Client: What is the target, and where does the antibody sit?

Consultant: It is a bacterial DUF4258 domain-containing protein. The modelled site spans several strands, a helix and nearby loops, including the N-terminus. All structures and outcomes here are computed rather than measured.

Client: Here is the target: MFQRRISMEDIRRVLETGEVIEEYPDDTPYPSRLILGWNGTKPLHVVIADNNEDKETIIITAYEPNQNEWESGFKRRKLE

And the starting Fv: VH: QVQLKESGPGILQPSQTLSLTCSFSGFSPKRPIRLDSWIRQPSGKGLEWLAHILWFNVEDYNPSLKSRLKISKDTSNNQVFLKITSVDTADTATYYCVQALGIYWGQGTSVTVSS VL: DIVLTQSPGSLAVSLGQRATISCRASESVDEFFTVISHWYQQKPGQPPKLLIYRLSKLASGIPDRFSGSGSRTDFTLTINPVEADDVATYYCQQQFIDFITFGAGTKLEIK

Predicted starting complex, target first:
């Protein structure tokens, strides 16, 4: 699969039931979004891009957000 | 308007640590599809991906080299770094920084590991 | 890990003729995950230049005698007609969520 310990089932669950917490409408080549979901108490972030020309959702990455970089609830970045 | 420039030591000895810097300009501040990547090419040979780092500090590495690689960035100075520990002659190559899913490439910096 | 097998390793084509270069992935990743497939041109002393992105999209400034087609497991670059400026090495690439891999390259020559 890929190097992180995040299953395809976890990613699918985040895409199906998660909350869009950031949007990047000017991202290139496609607009993209950051989605927050949970596996129990474990937060998961999934980044997707929308290829509207071909009706395709592209999964860019998935990761467990770091408490040092994200505020409680993992919806807002800490100040950089 | 996007510009990438690699810098490195030119020549180093086996067992040393190779440190590379990519300096860049012309990107928007928030672009999660921007993958800051390192790719290398030995003379007369093919391309090998080493690592990338995403806008939000997610790091991925070539699994065959992972134990020797460290990618990092300094957002305030528009720089991305790669370290390769315990180099040997197989690490002799041109090293490229690459961004925006392969659209932008630097000119490359030549690195020779001499015995 | 996915290995890209690129064929042929070298190709000699007459000016004005058609060149076809193929790339095959050793395995297909789960269709749930996106795979991004590219073609690059590299001339001696230069970095690679993107020709075709996402299987079939022509990169900015690339003439339409270059085209790409195929699937995530088998994709091709076509150059038609071949011109003298096309002498170069061509690489296929795939990007998956957390890794990037390249074919071994195809050297195009004019015969």
């Amino acid at each position: 699969m890929f190097q992180r310990r995040i299953s395809m089932e976890d990613i699918r669950r985040v895409l199906e039931t998660g909350e869009v917490i950031e949007e990047y409408p000017d991202d290139t080549p496609y607009p993209s979004r950051l989605i927050l979901g949970w596996n129990g108490t474990k937060p998961l972030h999934v980044v997707i891009a929308d290829n509207n020309e071909d009706k395709e959702t592209i999964i860019i990455t998935a990761y467990e957000p770091n408490q040092n970089e994200w505020e409680s609830g993992f919806k807002r970045r800490k100040l950089e | 308007q996007v510009q990438l420039k690699e810098s490195g030591p030119g020549i180093l000895q086996p067992s040393q640590t190779l440190s590379l810097t990519c300096s860049f300009s012309g990107f928007s501040p928030k672009r999660p599809i921007r993958l800051d990547s390192w790719i290398r090419q030995p003379s007369g040979k093919g391309l090998e991906w080493l690592a990338h780092i995403l806008w939000f500090n997610v790091e991925d590495y070539n699994p065959s080299l992972k134990s020797r690689l460290k990618i990092s960035k300094d957002t305030s100075n528009n720089q991305v770094f790669l370290k390769i520990t315990s180099v040997d002659t197989a690490d002799t190559a041109t090293y490229y920084c690459v961004q925006a899913l392969g659209i932008y490439w630097g000119q490359g910096t030549s690195v020779t590991v001499s015995s | 890990d996915i290995v890209l097998t690129q064929s042929p390793g070298s190709l000699a084509v007459s000016l004005g003729q058609r060149a076809t270069i193929s790339c095959r992935a050793s395995e297909s990743v789960d269709e749930f995950f996106t795979v991004i497939s590219h073609w690059y041109q590299q001339k001696p002393g230069q970095p690679p230049k993107l020709l075709i992105y996402r299987l079939s999209k022509l990169a900015s400034g690339i003439p339409d005698r270059f085209s790409g087609s195929g699937s995530r497991t088998d994709f091709t670059l076509t150059i038609n007609p071949v011109e003298a400026d096309d002498v170069a090495t061509y690489y296929c690439q795939q990007q998956f969520i957390d890794f990037i891999t390249f074919g071994a390259g195809t050297k195009l020559e004019i015969k």

Numbering is sequential along each chain. Should I expect heavy L54A + light D98Q to leave binding intact, or change it?

Consultant: Leave it intact, by prediction. In CDR-H2, alanine still reaches target T61. In CDR-L3, glutamine keeps target F2 but loses the hydrogen bonds to Q3, which seem dispensable here. The starting sequence remains the working design.

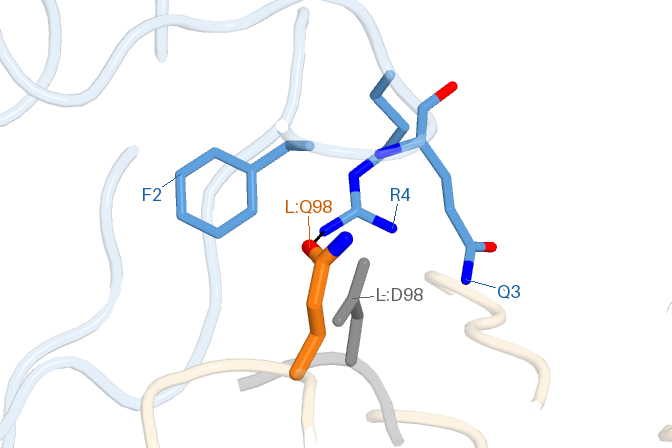
Light D98Q beside target F2, Q3 and R4, with the old side chain gray, the new one orange and target residues blue. Here and below, any dashes link polar atoms that lie close in one sampled model; the text follows the consensus of the predictions, so the two can differ.

Client: Does heavy L35K make it a weaker binder?

Consultant: Not weaker; predicted stronger, in fact. This CDR-H1 leucine has no lasting target contact, whereas lysine lies against target I60 and hydrogen-bonds to its backbone. A long chain with a polar tip can do both, which probably explains the gain. This becomes the working design.

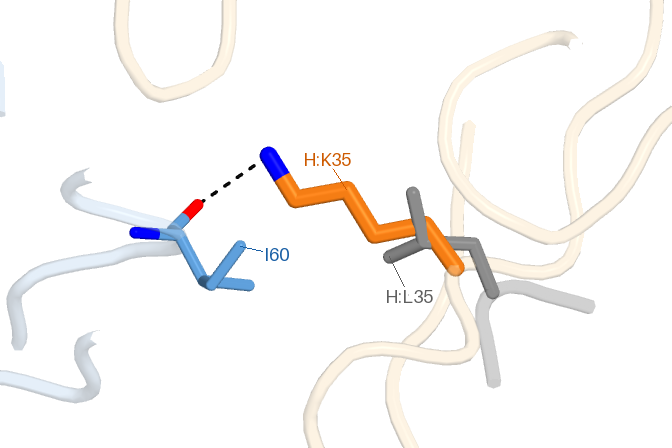
Heavy L35K with target I60.

Client: Your verdict on heavy K30R: help, hindrance or neither?

Consultant: Neither, in the prediction. The CDR-H1 lysine only grazes target Y24, and arginine finds no stable partner, so little is at stake. Lysine stays.

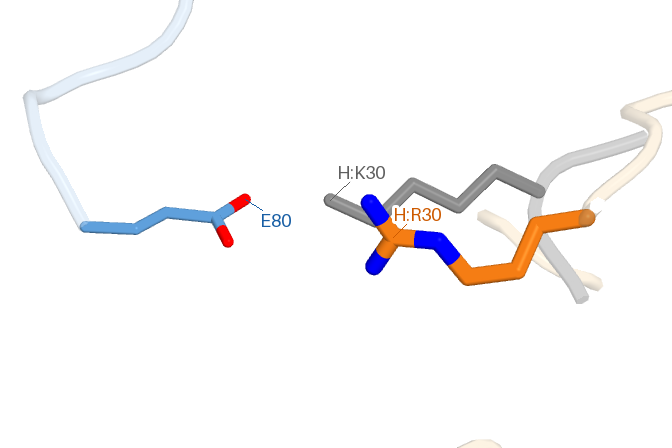
Heavy K30R with target E80.

Client: Would heavy P32I + heavy F56M + light F99N change binding?

Consultant: It should stay about the same. Heavy I32 keeps target Y24 and adds a backbone hydrogen bond to D27. Heavy M56 holds target Y63 but lets go of V47 and R77, while light N99 gives up target F2. Gains and losses may cancel, and none is kept.

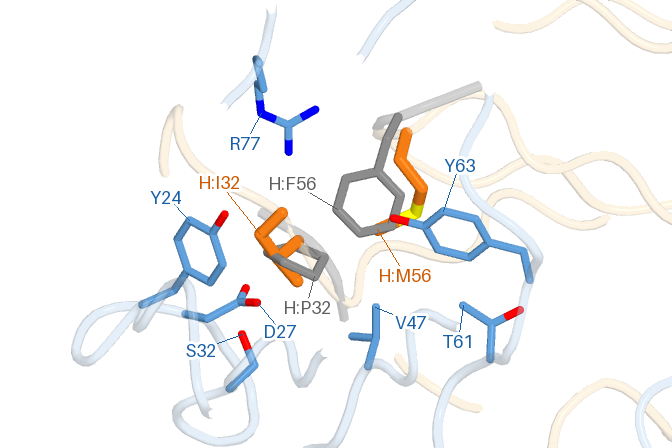
Heavy F56M + heavy P32I near target Y24, D27, V47, Y63 and R77.

Client: Is it weaker with heavy I33A + heavy R34G + heavy F56W?

Consultant: No, it is predicted to be stronger. Heavy A33 sheds much of isoleucine's packing along target D27 to Y30, but retains I60 and its backbone bond to D27. Heavy position 34 remains marginal. Tryptophan's broader ring in CDR-H2 keeps target V47 and Y63, trading R77 for Y24 and L34. Smaller side chains may let CDR-H1 settle, but the credit is shared, and all three enter the working design.

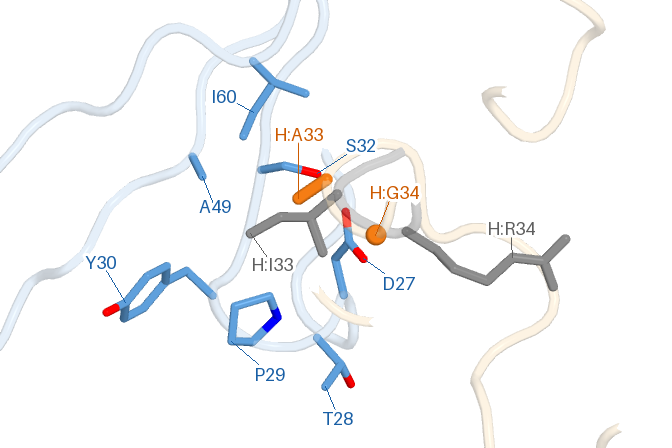
Heavy I33A + heavy R34G near target D27, T28, P29, Y30 and I60.

Client: How do you rate light I97A?

Consultant: A predicted hindrance. The CDR-L3 isoleucine rests on target F2 and T61. Alanine keeps F2 and gains I59, including a backbone hydrogen bond, but loses T61, while light F32 leaves the helix residues M8 and I11 of the target. Isoleucine's bulk may seat the light chain, so it stays.

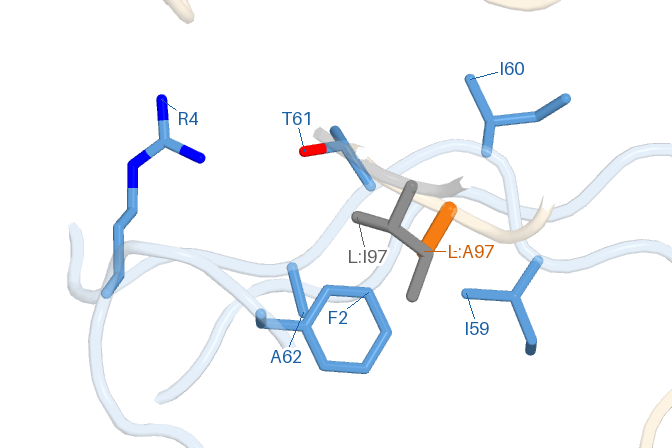
Light I97A among target F2, I59 and T61.

Client: Should heavy K30T leave binding intact?

Consultant: Intact is the prediction. Threonine leans on target Y24 as lysine now does, suggesting the charge matters little. The working design stands.

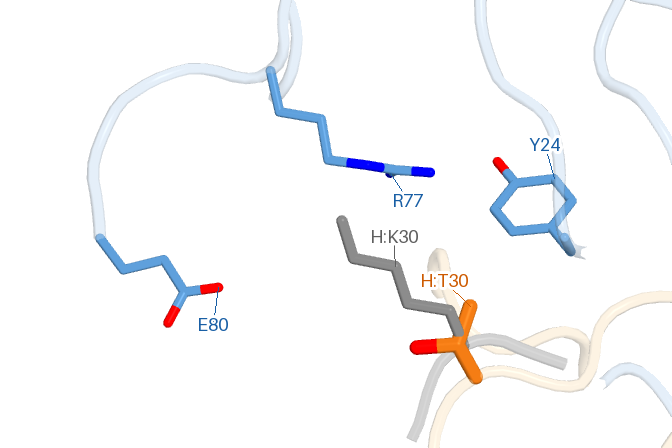
Heavy K30T near target Y24, R77 and E80.

Client: Might heavy P32M weaken it?

Consultant: Not weaker, just equivalent as modelled. Proline touches target Y24 and D27; methionine touches Y24 and V47 and, having a backbone NH, can hydrogen-bond to D27. That brings no evident advantage, so proline stays.

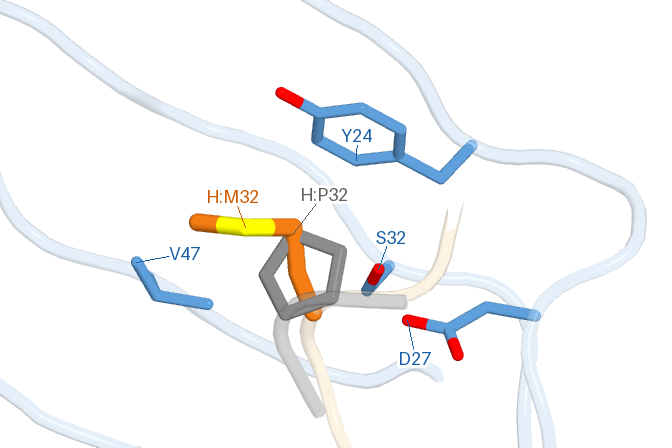
Heavy P32M near target Y24, D27 and V47.

Client: What is your verdict on heavy P32Y + heavy A33V?

Consultant: A hindrance, by prediction. Tyrosine loses target Y24 and scarcely reaches D27. Valine adds packing against target D27 and S32, yet other heavy-chain contacts with D26 and T28 disappear. The added bulk may displace CDR-H1, though either substitution could be responsible. Both are dropped.

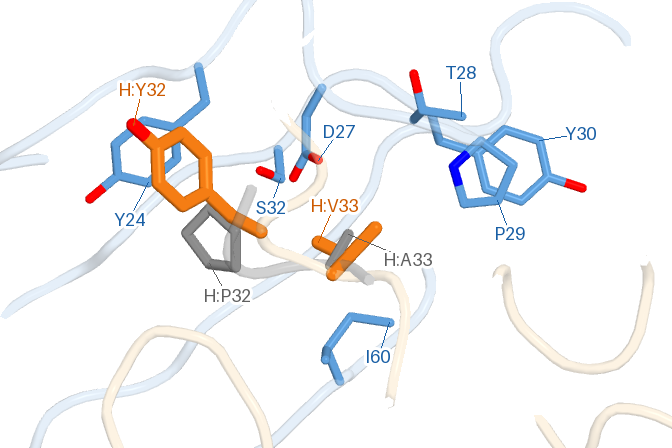
Heavy A33V + heavy P32Y near target Y24, D27, S32 and I60.

Client: Do light K57M + light D98S change binding?

Consultant: They are predicted to change it for the worse. Uncharged methionine forfeits the CDR-L2 salt bridge to target D54. Serine exchanges target F2 and Q3 for a hydrogen bond to T61. Since the Q3 bonds seemed dispensable earlier, the salt bridge or F2 packing are plausible causes. Neither substitution is kept.

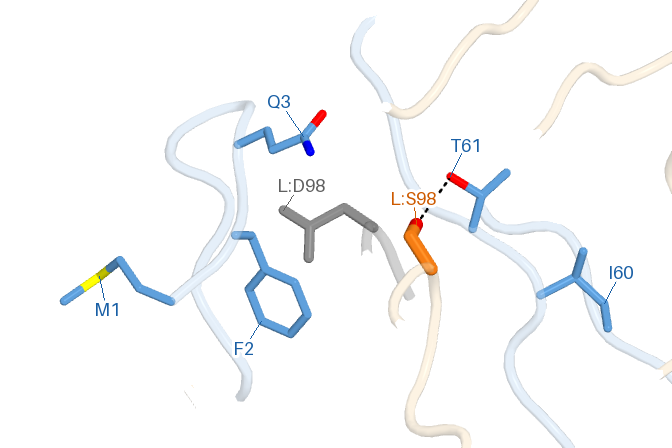
Light D98S near target F2, Q3 and T61.

Client: Is it a weaker binder with heavy S28R + heavy A100D + light D98I?

Consultant: It is modelled as equivalent. Heavy R28 loses target D26, while heavy D100 in CDR-H3 adds a hydrogen bond to target T28 and reaches P29. Light I98 lacks the bond to target Q3 but covers F2, Q3 and T61, so a nonpolar residue seems acceptable there. Nothing carries forward.

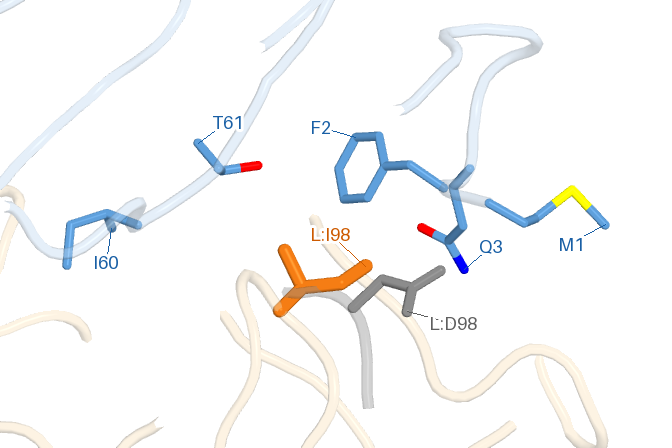
Light D98I near target F2, Q3 and T61.

Client: Help or hindrance: heavy S28N + light I97F?

Consultant: A computed hindrance. Asparagine loses target D26. Phenylalanine keeps target T61 and reaches M1, I11 and I60, but both it and light D98 part from F2. The ring may fit poorly, the likelier cause since losing target D26 was tolerated before. Both are set aside.

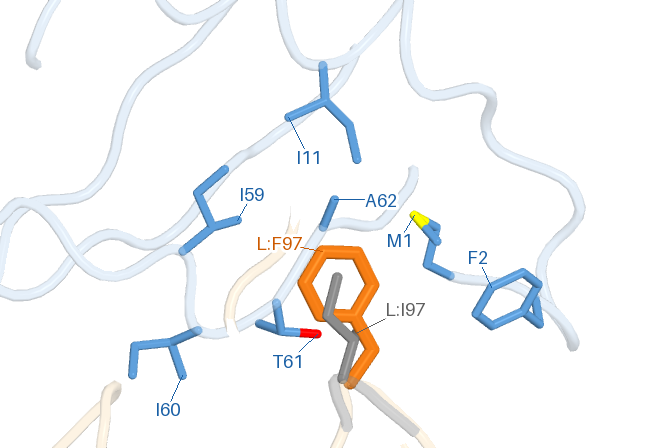
Light I97F near target M1, F2, I11, I60 and T61.

Client: What should I expect from heavy W56I + light T34V?

Consultant: Little predicted change. Isoleucine retains only target Y63 of tryptophan's partners, though heavy W55 picks up Y24, perhaps compensating. In CDR-L1, valine keeps target I58 but lacks the hydroxyl that bonds to the I59 backbone. Neither original side chain looks essential, but both stay.

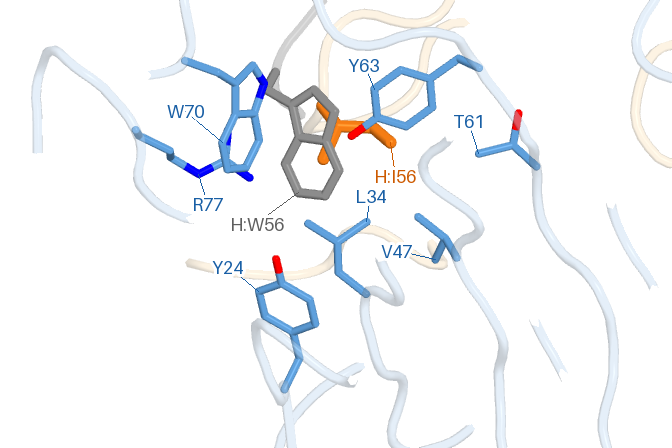
Heavy W56I near target Y24, L34, V47 and Y63.

Client: Would heavy P32R + heavy Y104L weaken binding?

Consultant: They are predicted to strengthen it. Arginine keeps target Y24 and D27 and adds a backbone bond to D27. Methionine makes that bond without benefit, so positive charge near the acidic loop may matter. Leucine gives up tyrosine's faint touch on target T28, while nearby heavy L101 gains Y30. Either substitution could contribute, and both join the working design.

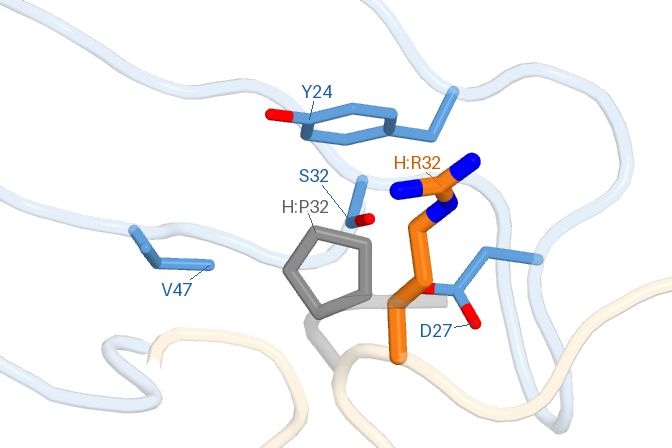
Heavy P32R near target Y24 and D27.

Client: And your verdict on heavy A33L + heavy W56F + light I97K?

Consultant: A large predicted hindrance, and the antibody shifts on the target. Leucine trades target I60 for Y24, S32 and V47. Phenylalanine keeps target Y63 but loses V47 and Y24, hydrogen bond included. Lysine holds target F2 but abandons I59 and T61. Crowding in CDR-H1 and a charge amid nonpolar packing are both plausible causes. None is kept.

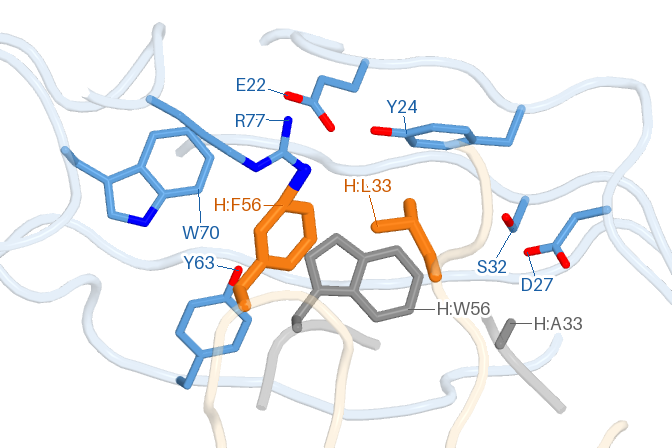
Heavy W56F + heavy A33L near target Y24, D27, S32 and Y63.

Client: Do heavy R32S + heavy K35Y + light F33G leave binding intact?

Consultant: No, the prediction is far worse. Serine loses target Y24 and the bond to D27. Tyrosine preserves both kinds of contact with target I60. Glycine removes the CDR-L1 ring covering target M8, I11 and I59. The two truncations seem the likelier causes, and all three are discarded.

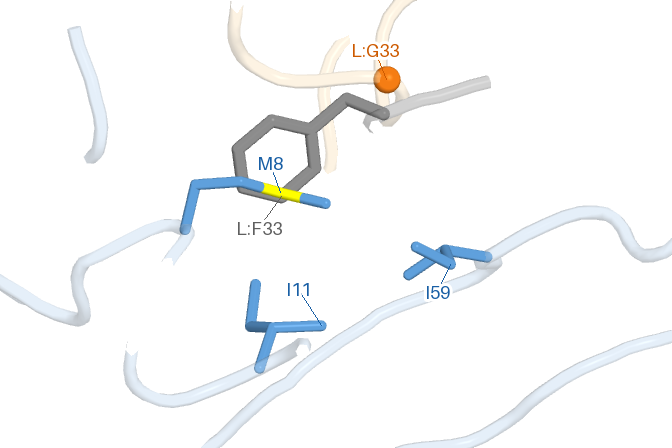
Light F33G with target M8, I11 and I59.

Client: Which design comes out best?

Consultant: The candidate carrying heavy P32R + I33A + R34G + L35K + F56W + Y104L, with the light chain unchanged. It is predicted to bind far better than the start, with a confidently modelled interface: VH: QVQLKESGPGILQPSQTLSLTCSFSGFSPKRRAGKDSWIRQPSGKGLEWLAHILWWNVEDYNPSLKSRLKISKDTSNNQVFLKITSVDTADTATYYCVQALGILWGQGTSVTVSS VL: DIVLTQSPGSLAVSLGQRATISCRASESVDEFFTVISHWYQQKPGQPPKLLIYRLSKLASGIPDRFSGSGSRTDFTLTINPVEADDVATYYCQQQFIDFITFGAGTKLEIK

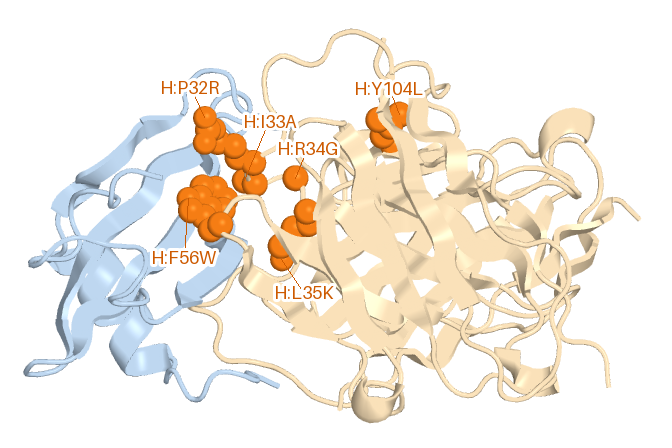
The final complex, target pale blue and binder pale orange, with side chains that differ from the start as orange spheres.

Client: So what does this target want?

Consultant: The predictions favor lysine at heavy 35, reaching the target's I60 backbone, and a medium, branched nonpolar residue at light 97, against target F2 and T61. Those positions have single-substitution evidence.

Combined substitutions suggest arginine at heavy 32 beside target Y24 and D27, small residues at heavy 33 and 34, and a nonpolar side chain at heavy 56 on target Y63. They also support aromatic cover from light 33 over target M8, I11 and I59, and a positive light 57 facing target D54. Heavy 30 and light 98 look more forgiving.

Avoid shrinking light 97, and be wary of enlarging or charging it, crowding heavy 33, or stripping the side chains from heavy 32 and light 33.